Student: The target, a DUF4188 domain-containing protein, is MSDVVLRGRMTAEADGDVVVFLIGMRINRFRAVRAWLPVFRAMPRMLRELAAEPAHGLLAHRLLLSGPREFAVIQYWECADKLLSYASAGDAEHRPAWAAFNRRARAADGAVGVWHETYVVPAGSREAIYIDMPRYGLAAAYPAVPVRSGRDRAAQRLGAGAEA

The starting minibinder is MFIVVNDEDQMYAMLIVNMAKMMMSGDFGDDDDDDDEDDRKFLLKVIVFLFKNLPPENKKFVLRQLYDFLKNGGSPDSLF

Structure prediction before any mutation:
Amino acid sequence: MSDVVLRGRMTAEADGDVVVFLIGMRINRFRAVRAWLPVFRAMPRMLRELAAEPAHGLLAHRLLLSGPREFAVIQYWECADKLLSYASAGDAEHRPAWAAFNRRARAADGAVGVWHETYVVPAGSREAIYIDMPRYGLAAAYPAVPVRSGRDRAAQRLGAGAEA
Amino acid sequence: MFIVVNDEDQMYAMLIVNMAKMMMSGDFGDDDDDDDEDDRKFLLKVIVFLFKNLPPENKKFVLRQLYDFLKNGGSPDSLF
């Protein structure tokens, strides 16, 4: 992959709501491999399913490590409806990996913890800045564009989104 | 090279490094039971299985991380 640096002050051009989904796990009892390994394996399976079918609505993601036992993914979604549809697939024989992730964690009796957070962020309630970065974060999900005149401060960028 | 950083193979490579380092240091977590030789043997089998299924580049990464760990007297925290 090219990691071409976009010189200058950039932001992401997104009209309407932006959906951010955070999902992660913590291995609490490392020796309980039979309990936590299936939960761990569900995370890359989820990413593989989403990559294989863009119609699911995942726009971009980033793997995060927080200490030796914690894995998390930041996900940018096209809209909340598509995220919720993926999460709640109605056919048990075709359940998405995310549903398996949650089911297996509940069966692990505390050997692994899981979490997620969902944010639907309207225009005017978000801002992003990237300086001399490749396409990154929100600017990997949406077009990276130069910061416009008069929007050099975070307060200005938050106010500008509210007028859209 | 950059493709490996944010994909499934890199996730497994990092898991293998963590498993091996914790096994060598004996740090198994917040609520550890007494050490059991069968548990250690099973963990080793899982590490070997996962390692054998890695692409060559990720195998090299794992081996480099473990070499550096052993050379430096080993702390699981030193790599992450």
């Amino acid at each position: 992959m090219s990691d071409v640096v976009l010189r200058g002050r950039m932001t992401a051009e997104a009209d309407g709501d932006v959906v951010v989904f955070l999902i992660g796990m913590r291995i609490n009892r490392f020796r309980a491999v039979r309990a936590w390994l299936p939960v761990f394996r569900a995370m890359p399976r989820m990413l593989r399913e989403l990559a294989a079918e863009p119609a699911h609505g995942l726009l971009a993601h980033r793997l995060l490590l927080s200490g030796p036992r914690e894995f998390a993914v930041i996900q940018y979604w096209e809209c909340a409806d598509k995220l919720l549809s993926y999460a709640s697939a109605g056919d048990a024989e075709h359940r998405p990996a995310w549903a398996a992730f949650n089911r297996r964690a509940r069966a692990a009796d505390g050997a692994v913890g899981v979490w997620h957070e969902t944010y639907v962020v309207p225009a005017g309630s978000r801002e992003a800045i990237y300086i001399d970065m490749p396409r990154y974060g929100l600017a990997a999900a949406y077009p990276a564009v130069p910061v416009r005149s008069g929007r050099d401060r975070a307060a200005q960028r938050l106010g500008a989104g509210a007028e859209a | 090279m950059f493709i490996v950083v944010n994909d499934e193979d890199q996730m497994y490579a990092m898991l293998i490094v963590n498993m091996a380092k914790m096994m060598m240091s004996g740090d198994f977590g917040d609520d550890d039971d007494d050490d059991d030789e069968d548990d250690r043997k099973f963990l080793l089998k899982v590490i070997v299985f996962l390692f054998k299924n890695l692409p060559p580049e990720n195998k090299k990464f794992v081996l480099r991380q473990l070499y550096d760990f052993l050379k430096n007297g080993g702390s699981p925290d030193s790599l992450f």

Where do they meet?

Tutor: The binder's first helix lies against the target's F30, W36, F40, P44, L63, L65 and P68. Its acidic loop and second helix approach the target's R29, R31, V33 and R34. Every structure and effect on binding here is computed, not measured.

Student: Is binding lower or higher after V5L+F42E?

Tutor: Plainly higher, by prediction. V5 only grazes the target's L63, whereas L5 forms a backbone hydrogen bond with it and packs against L63, L65 and F71. E42 gives up F42's contact with the target's V33 but adds a salt bridge to R34. Either swap could help. This mutant becomes the template, the design that further swaps build on.

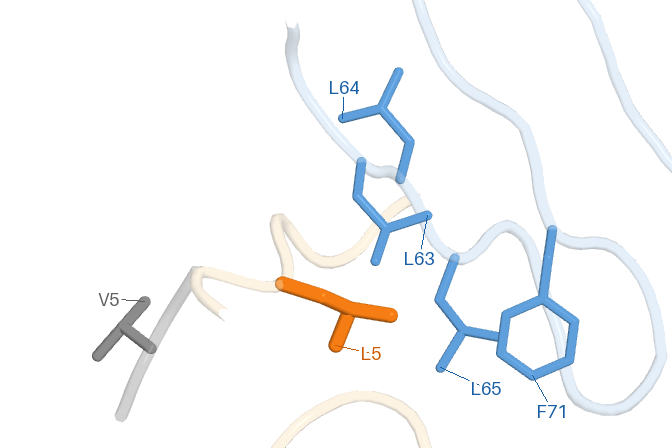
V5L by the target's L63, L64, L65 and F71, with the old binder overlaid on the new pose; old side chains are gray, new ones orange and target residues blue. Only one of the repeated predictions is pictured each time, with dashes for its possible hydrogen bonds; some don't hold up in repeat predictions, and the text doesn't count them.

Student: Would F2I+F28L bind any differently from the template?

Tutor: Essentially no differently, the model says. I2 covers the target's L64 and S66 as F2 does. L28, in the loop, keeps the target's R31 and adds packing and a backbone hydrogen bond with F30, to no evident benefit. The template stays.

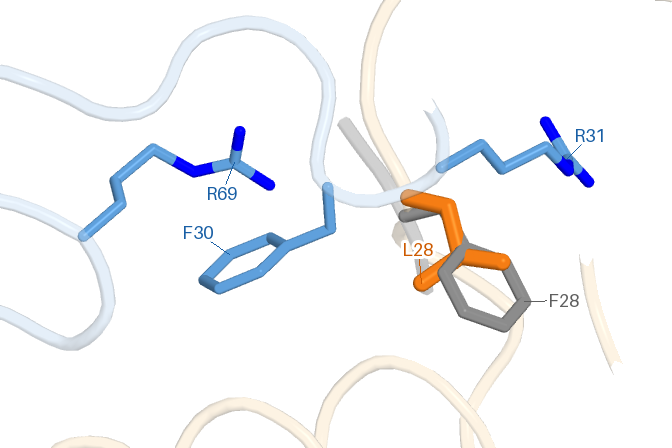
F28L beside the target's F30, R31 and R69.

Student: Is it true that Y12D+M19A leaves binding unaffected?

Tutor: No, predicted binding rises. Both first-helix side chains shrink: Y12 lies on the target's F40, R41 and P44, while D12 just brushes F40, and A19 keeps the target's F30 but loses W36. The binder's L15 now reaches F30 too, so less bulk may let the helix settle better. This is the new template.

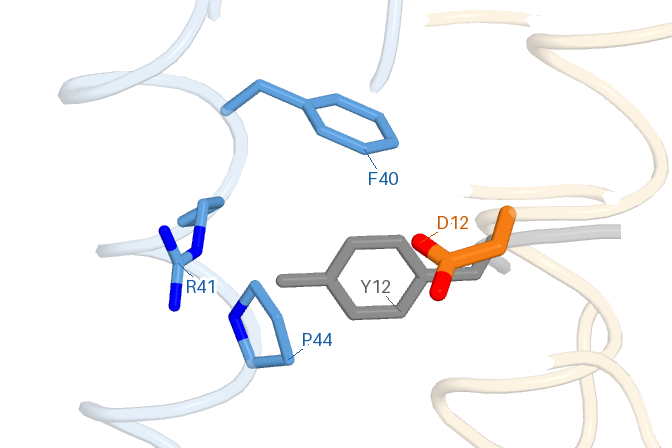
Y12D near the target's F40, R41 and P44.

Student: Is E8D+D34S harmful or helpful?

Tutor: Very harmful, by prediction, so we discard it. D8, in the first helix, keeps the target's P44 and the R48 salt bridge, and loop residue S34 gains a hydrogen bond to R31. However, the binder's L5 loses the target's L64, and L15 loses F71. A shorter acid might pull the helix out of position.

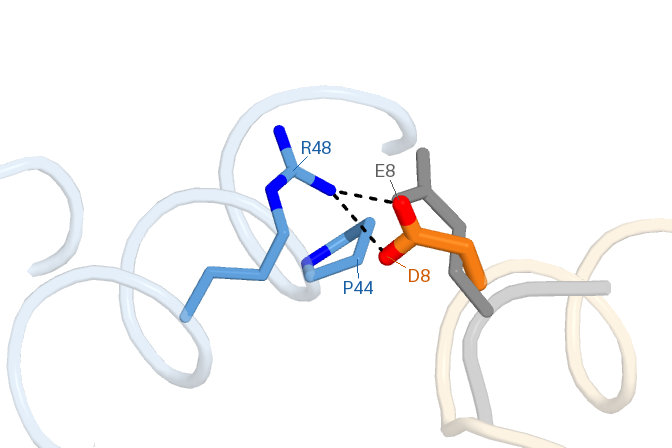
E8D with the target's P44 and R48.

Student: Does D35P+L43F lower or raise binding?

Tutor: Predicted binding falls sharply, with no reliable pose. In the template, D35 pairs with the target's R31, and second-helix L43 rests on F30 and V33. Proline removes the charge and stiffens the loop, and phenylalanine may be too bulky. Neither is kept.

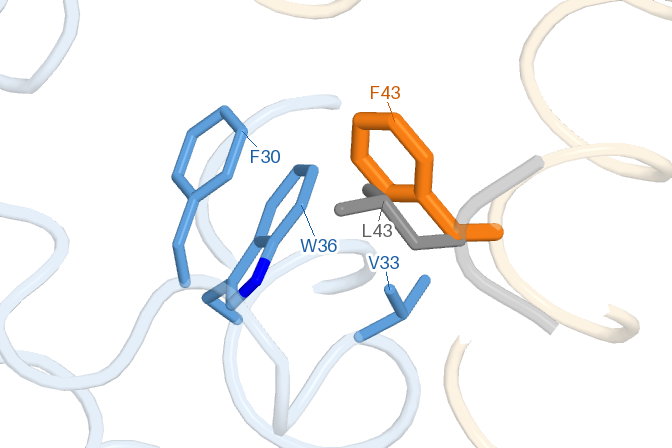
L43F by the target's F30, V33 and W36.

Student: Would L5V+L43K bind any differently?

Tutor: Yes, far more weakly in the model, which cannot place it confidently. Valine shortens the leucine that reaches the target's L63, L65 and F71, while lysine brings charge to the nonpolar F30 and V33. Either could be costly, and the template stands.

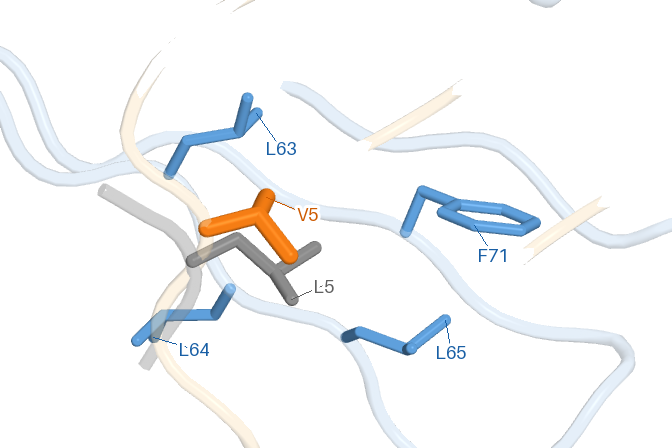
L5V by the target's L63, L64, L65 and F71.

Student: Does F2I+V4E leave binding unaffected?

Tutor: No, it is predicted to rise. On the binder's strand, I2 preserves the contacts with the target's L64 and S66. V4 merely packs on the target's R62, whereas E4 also forms a salt bridge with it and touches L64. The binder's M1 gains a backbone hydrogen bond to G67. Since F2I appeared in a neutral mutant, the charge pair is the likelier cause, though it is not tested alone. Both swaps enter the template.

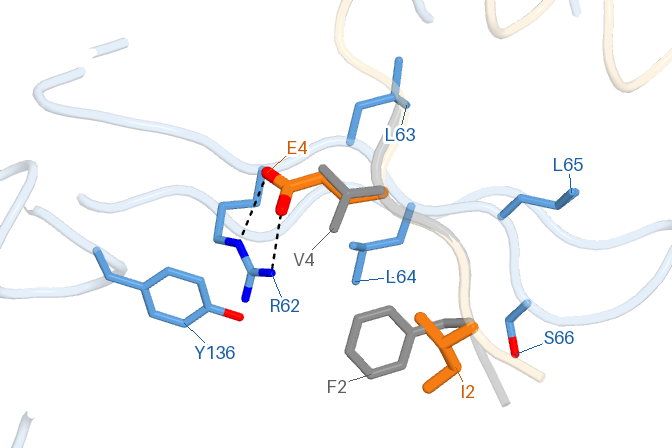
V4E and F2I with the target's R62, L63, L64, L65, S66 and Y136.

Student: Does M22A+D33G harm or help?

Tutor: Neither, by prediction. A22, in the first helix, holds the target's F30 but loses P68, and G33 gives up only a glancing contact with R31. Gains and losses elsewhere may cancel. We keep the template.

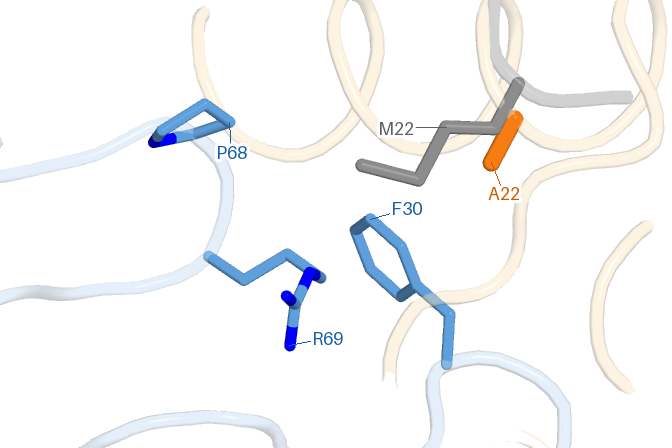
M22A near the target's F30, P68 and R69.

Student: Is binding lower or higher with E4D+D12L?

Tutor: Much lower in the prediction, and the pose is uncertain. Aspartate may fall short of the target's R62, which E4 reaches, and leucine removes an acid near R41. The two effects cannot be separated, and both swaps are dropped.

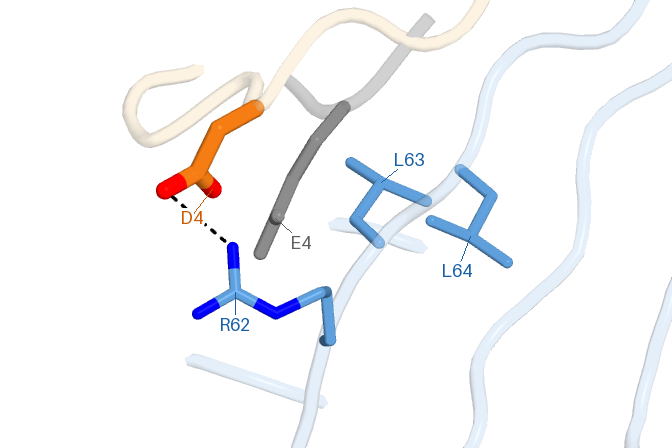
E4D beside the target's R62, L63 and L64.

Student: Would I3V+L50Y change binding?

Tutor: Yes, it is expected to be far weaker, with no dependable pose. I3 packs on the target's L65 and pairs with its backbone, and valine offers less surface for packing. L50, in the second helix, hardly meets the target's R41, so tyrosine might instead upset the binder's own fold. Neither is retained.

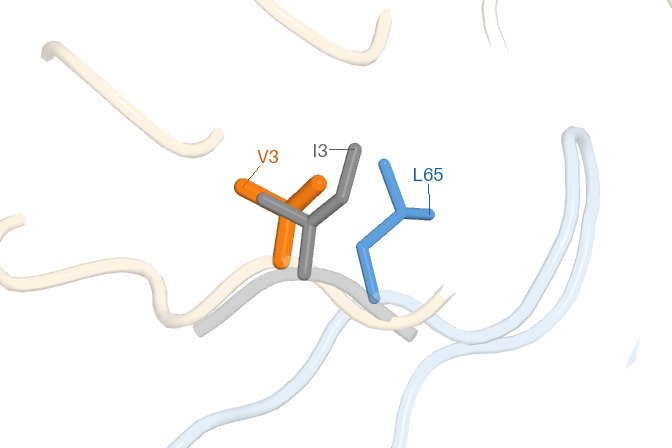
I3V next to the target's L65.

Student: Is binding unaffected by N18M+A19L?

Tutor: No, computed binding drops steeply, so the template stays. M18 packs on the target's F30 and P68 but lacks N18's hydrogen bond to the P68 backbone. L19 moves from F30 to W36, and the binder's L15 loses F30 and F71. Added bulk may prop the helix away.

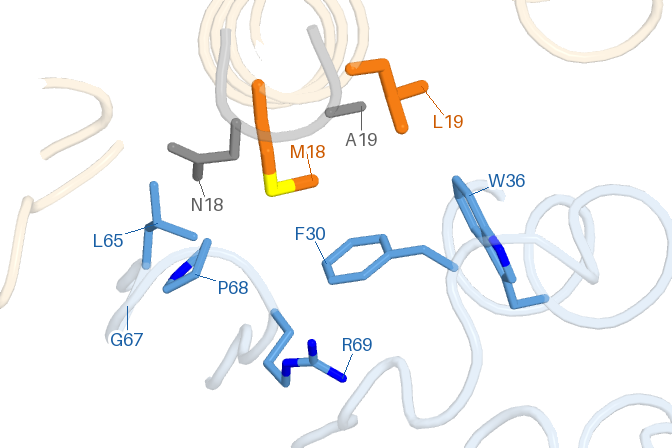
N18M and A19L among the target's F30, W36, L65, G67, P68 and R69.

Student: Is D34N+L43V harmful or helpful?

Tutor: Harmful, going by the model, and it is set aside. N34 loses a faint contact with the target's R31. V43 keeps V33 and touches R31, but misses W36, which the template's L43 now reaches. Leucine may simply fit that patch better.

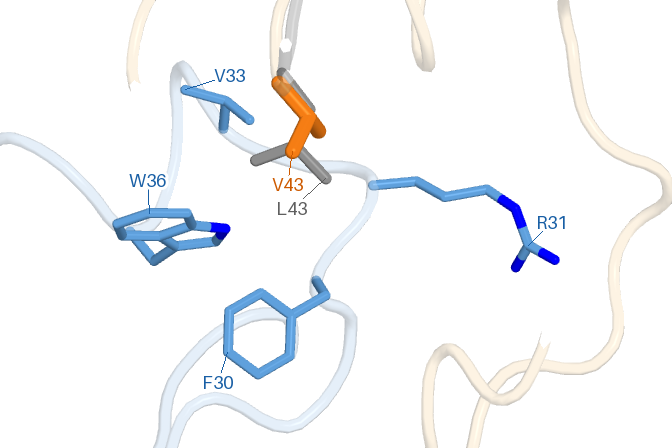
L43V with the target's F30, R31, V33 and W36.

Student: Lower or higher after D12E+D35L?

Tutor: Lower, as predicted by the model. E12 gains packing on the target's F40 and a salt bridge to R48, but L35 can only lean on R31, where D35 pairs charges. The binder's I3 also stops packing on L65. These losses may outweigh the new bridge, and we keep neither swap.

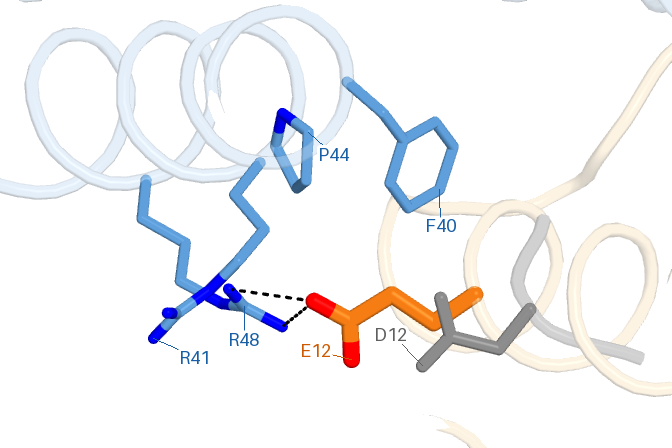
D12E near the target's F40, R41, P44 and R48.

Student: Would I3M+E8D bind any differently?

Tutor: Yes, much more weakly by prediction, so it goes no further. D8 still bridges to the target's R48, but M3 loses L65, and the binder's first two residues let go too. Methionine may suit the strand less than branched isoleucine, though E8D now appears in two poor mutants.

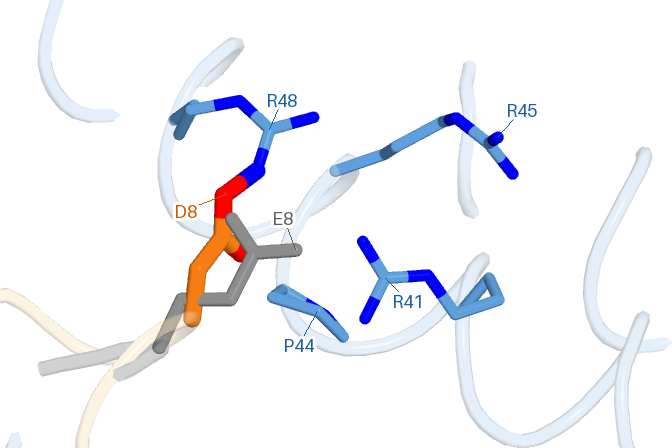
E8D by the target's R41, P44, R45 and R48.

Student: Is it true that L5M+D31H makes no difference?

Tutor: No, modelled binding drops heavily. M5 holds none of L5's contacts with the target's L63, L65 and F71, and the binder's strand loses L64, S66 and G67. H31 gives up only light contacts with the target's N28 and R29, so I suspect position 5 more. The template stands.

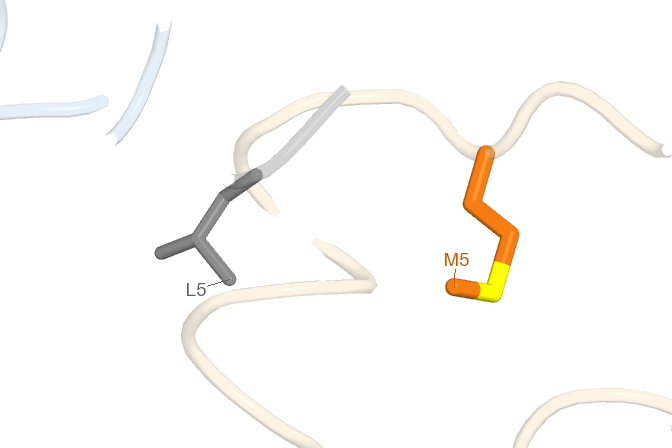
L5M, with the old binder overlaid on the new pose and no target residue close enough to draw.

Student: Is M1Q+D7S harmful or helpful?

Tutor: Neither, in the prediction. Q1 keeps the hydrogen bond to the target's G67, which uses only backbone atoms, and S7 skims L63 just as D7 does. The template is unchanged.

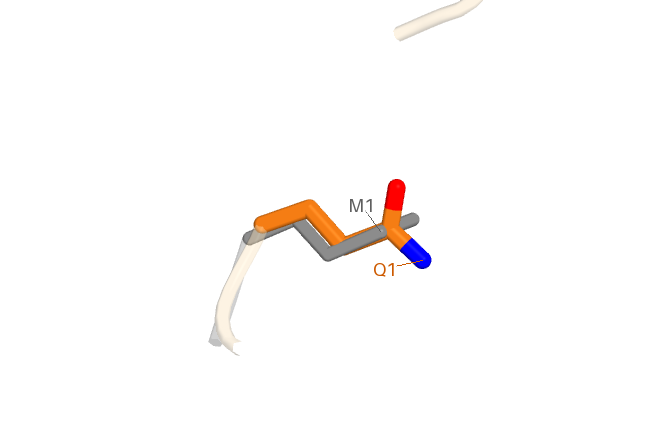
M1Q, with no target residue close enough to draw.

Student: Is binding lower or higher after I3L+L15N?

Tutor: Predicted to be far lower, with no trustworthy pose. L15 sits among the target's F30, W36, F40 and F71, an aromatic pocket that probably suits polar asparagine poorly. L3 also changes the shape offered to the target's L65. Both are rejected.

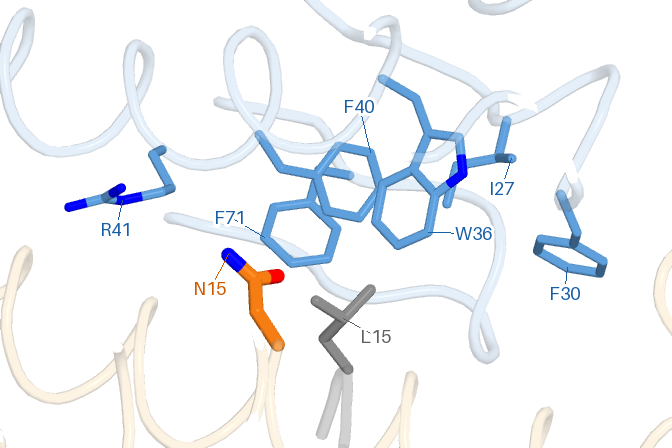
L15N among the target's I27, F30, W36, F40, R41 and F71.

Student: Which design comes out best overall?

Tutor: The one carrying F2I+V4E+L5 in place of V5, together with Y12D+M19A+F42E. It has a confidently modelled interface and is predicted to bind far better than the start. Its sequence is MIIELNDEDQMDAMLIVNAAKMMMSGDFGDDDDDDDEDDRKELLKVIVFLFKNLPPENKKFVLRQLYDFLKNGGSPDSLF

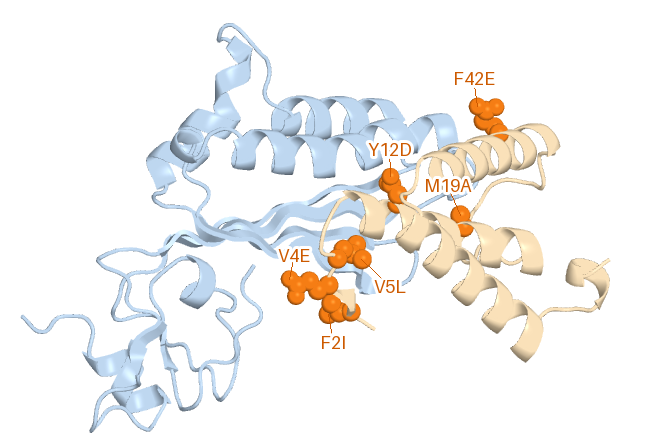
The final complex, with the target pale blue, the binder pale orange and side chains that differ from the start as orange spheres.

Student: What does this target want from a binder?

Tutor: The predictions favor a short strand paired with the target's L63 to G67, with isoleucine at binder position 3 and leucine at 5. They favor nonpolar M11 and L15 against the target's aromatic patch, N18 bonding to its P68 backbone, small residues at binder positions 12 and 19, and L43 against its V33 and W36. Around that core, they favor acids facing the target's arginines: E4 to R62, E8 to R48, D35 to R31 and E42 to R34. Binder positions 1, 7, 22 and 33 look tolerant.

They argue against shortening E4 or E8, removing D35's charge, crowding positions 18 and 19, making position 15 polar, or replacing I3, L5 or L43, even with similar residues. Since every swap comes paired with another, these single-position preferences remain inferences.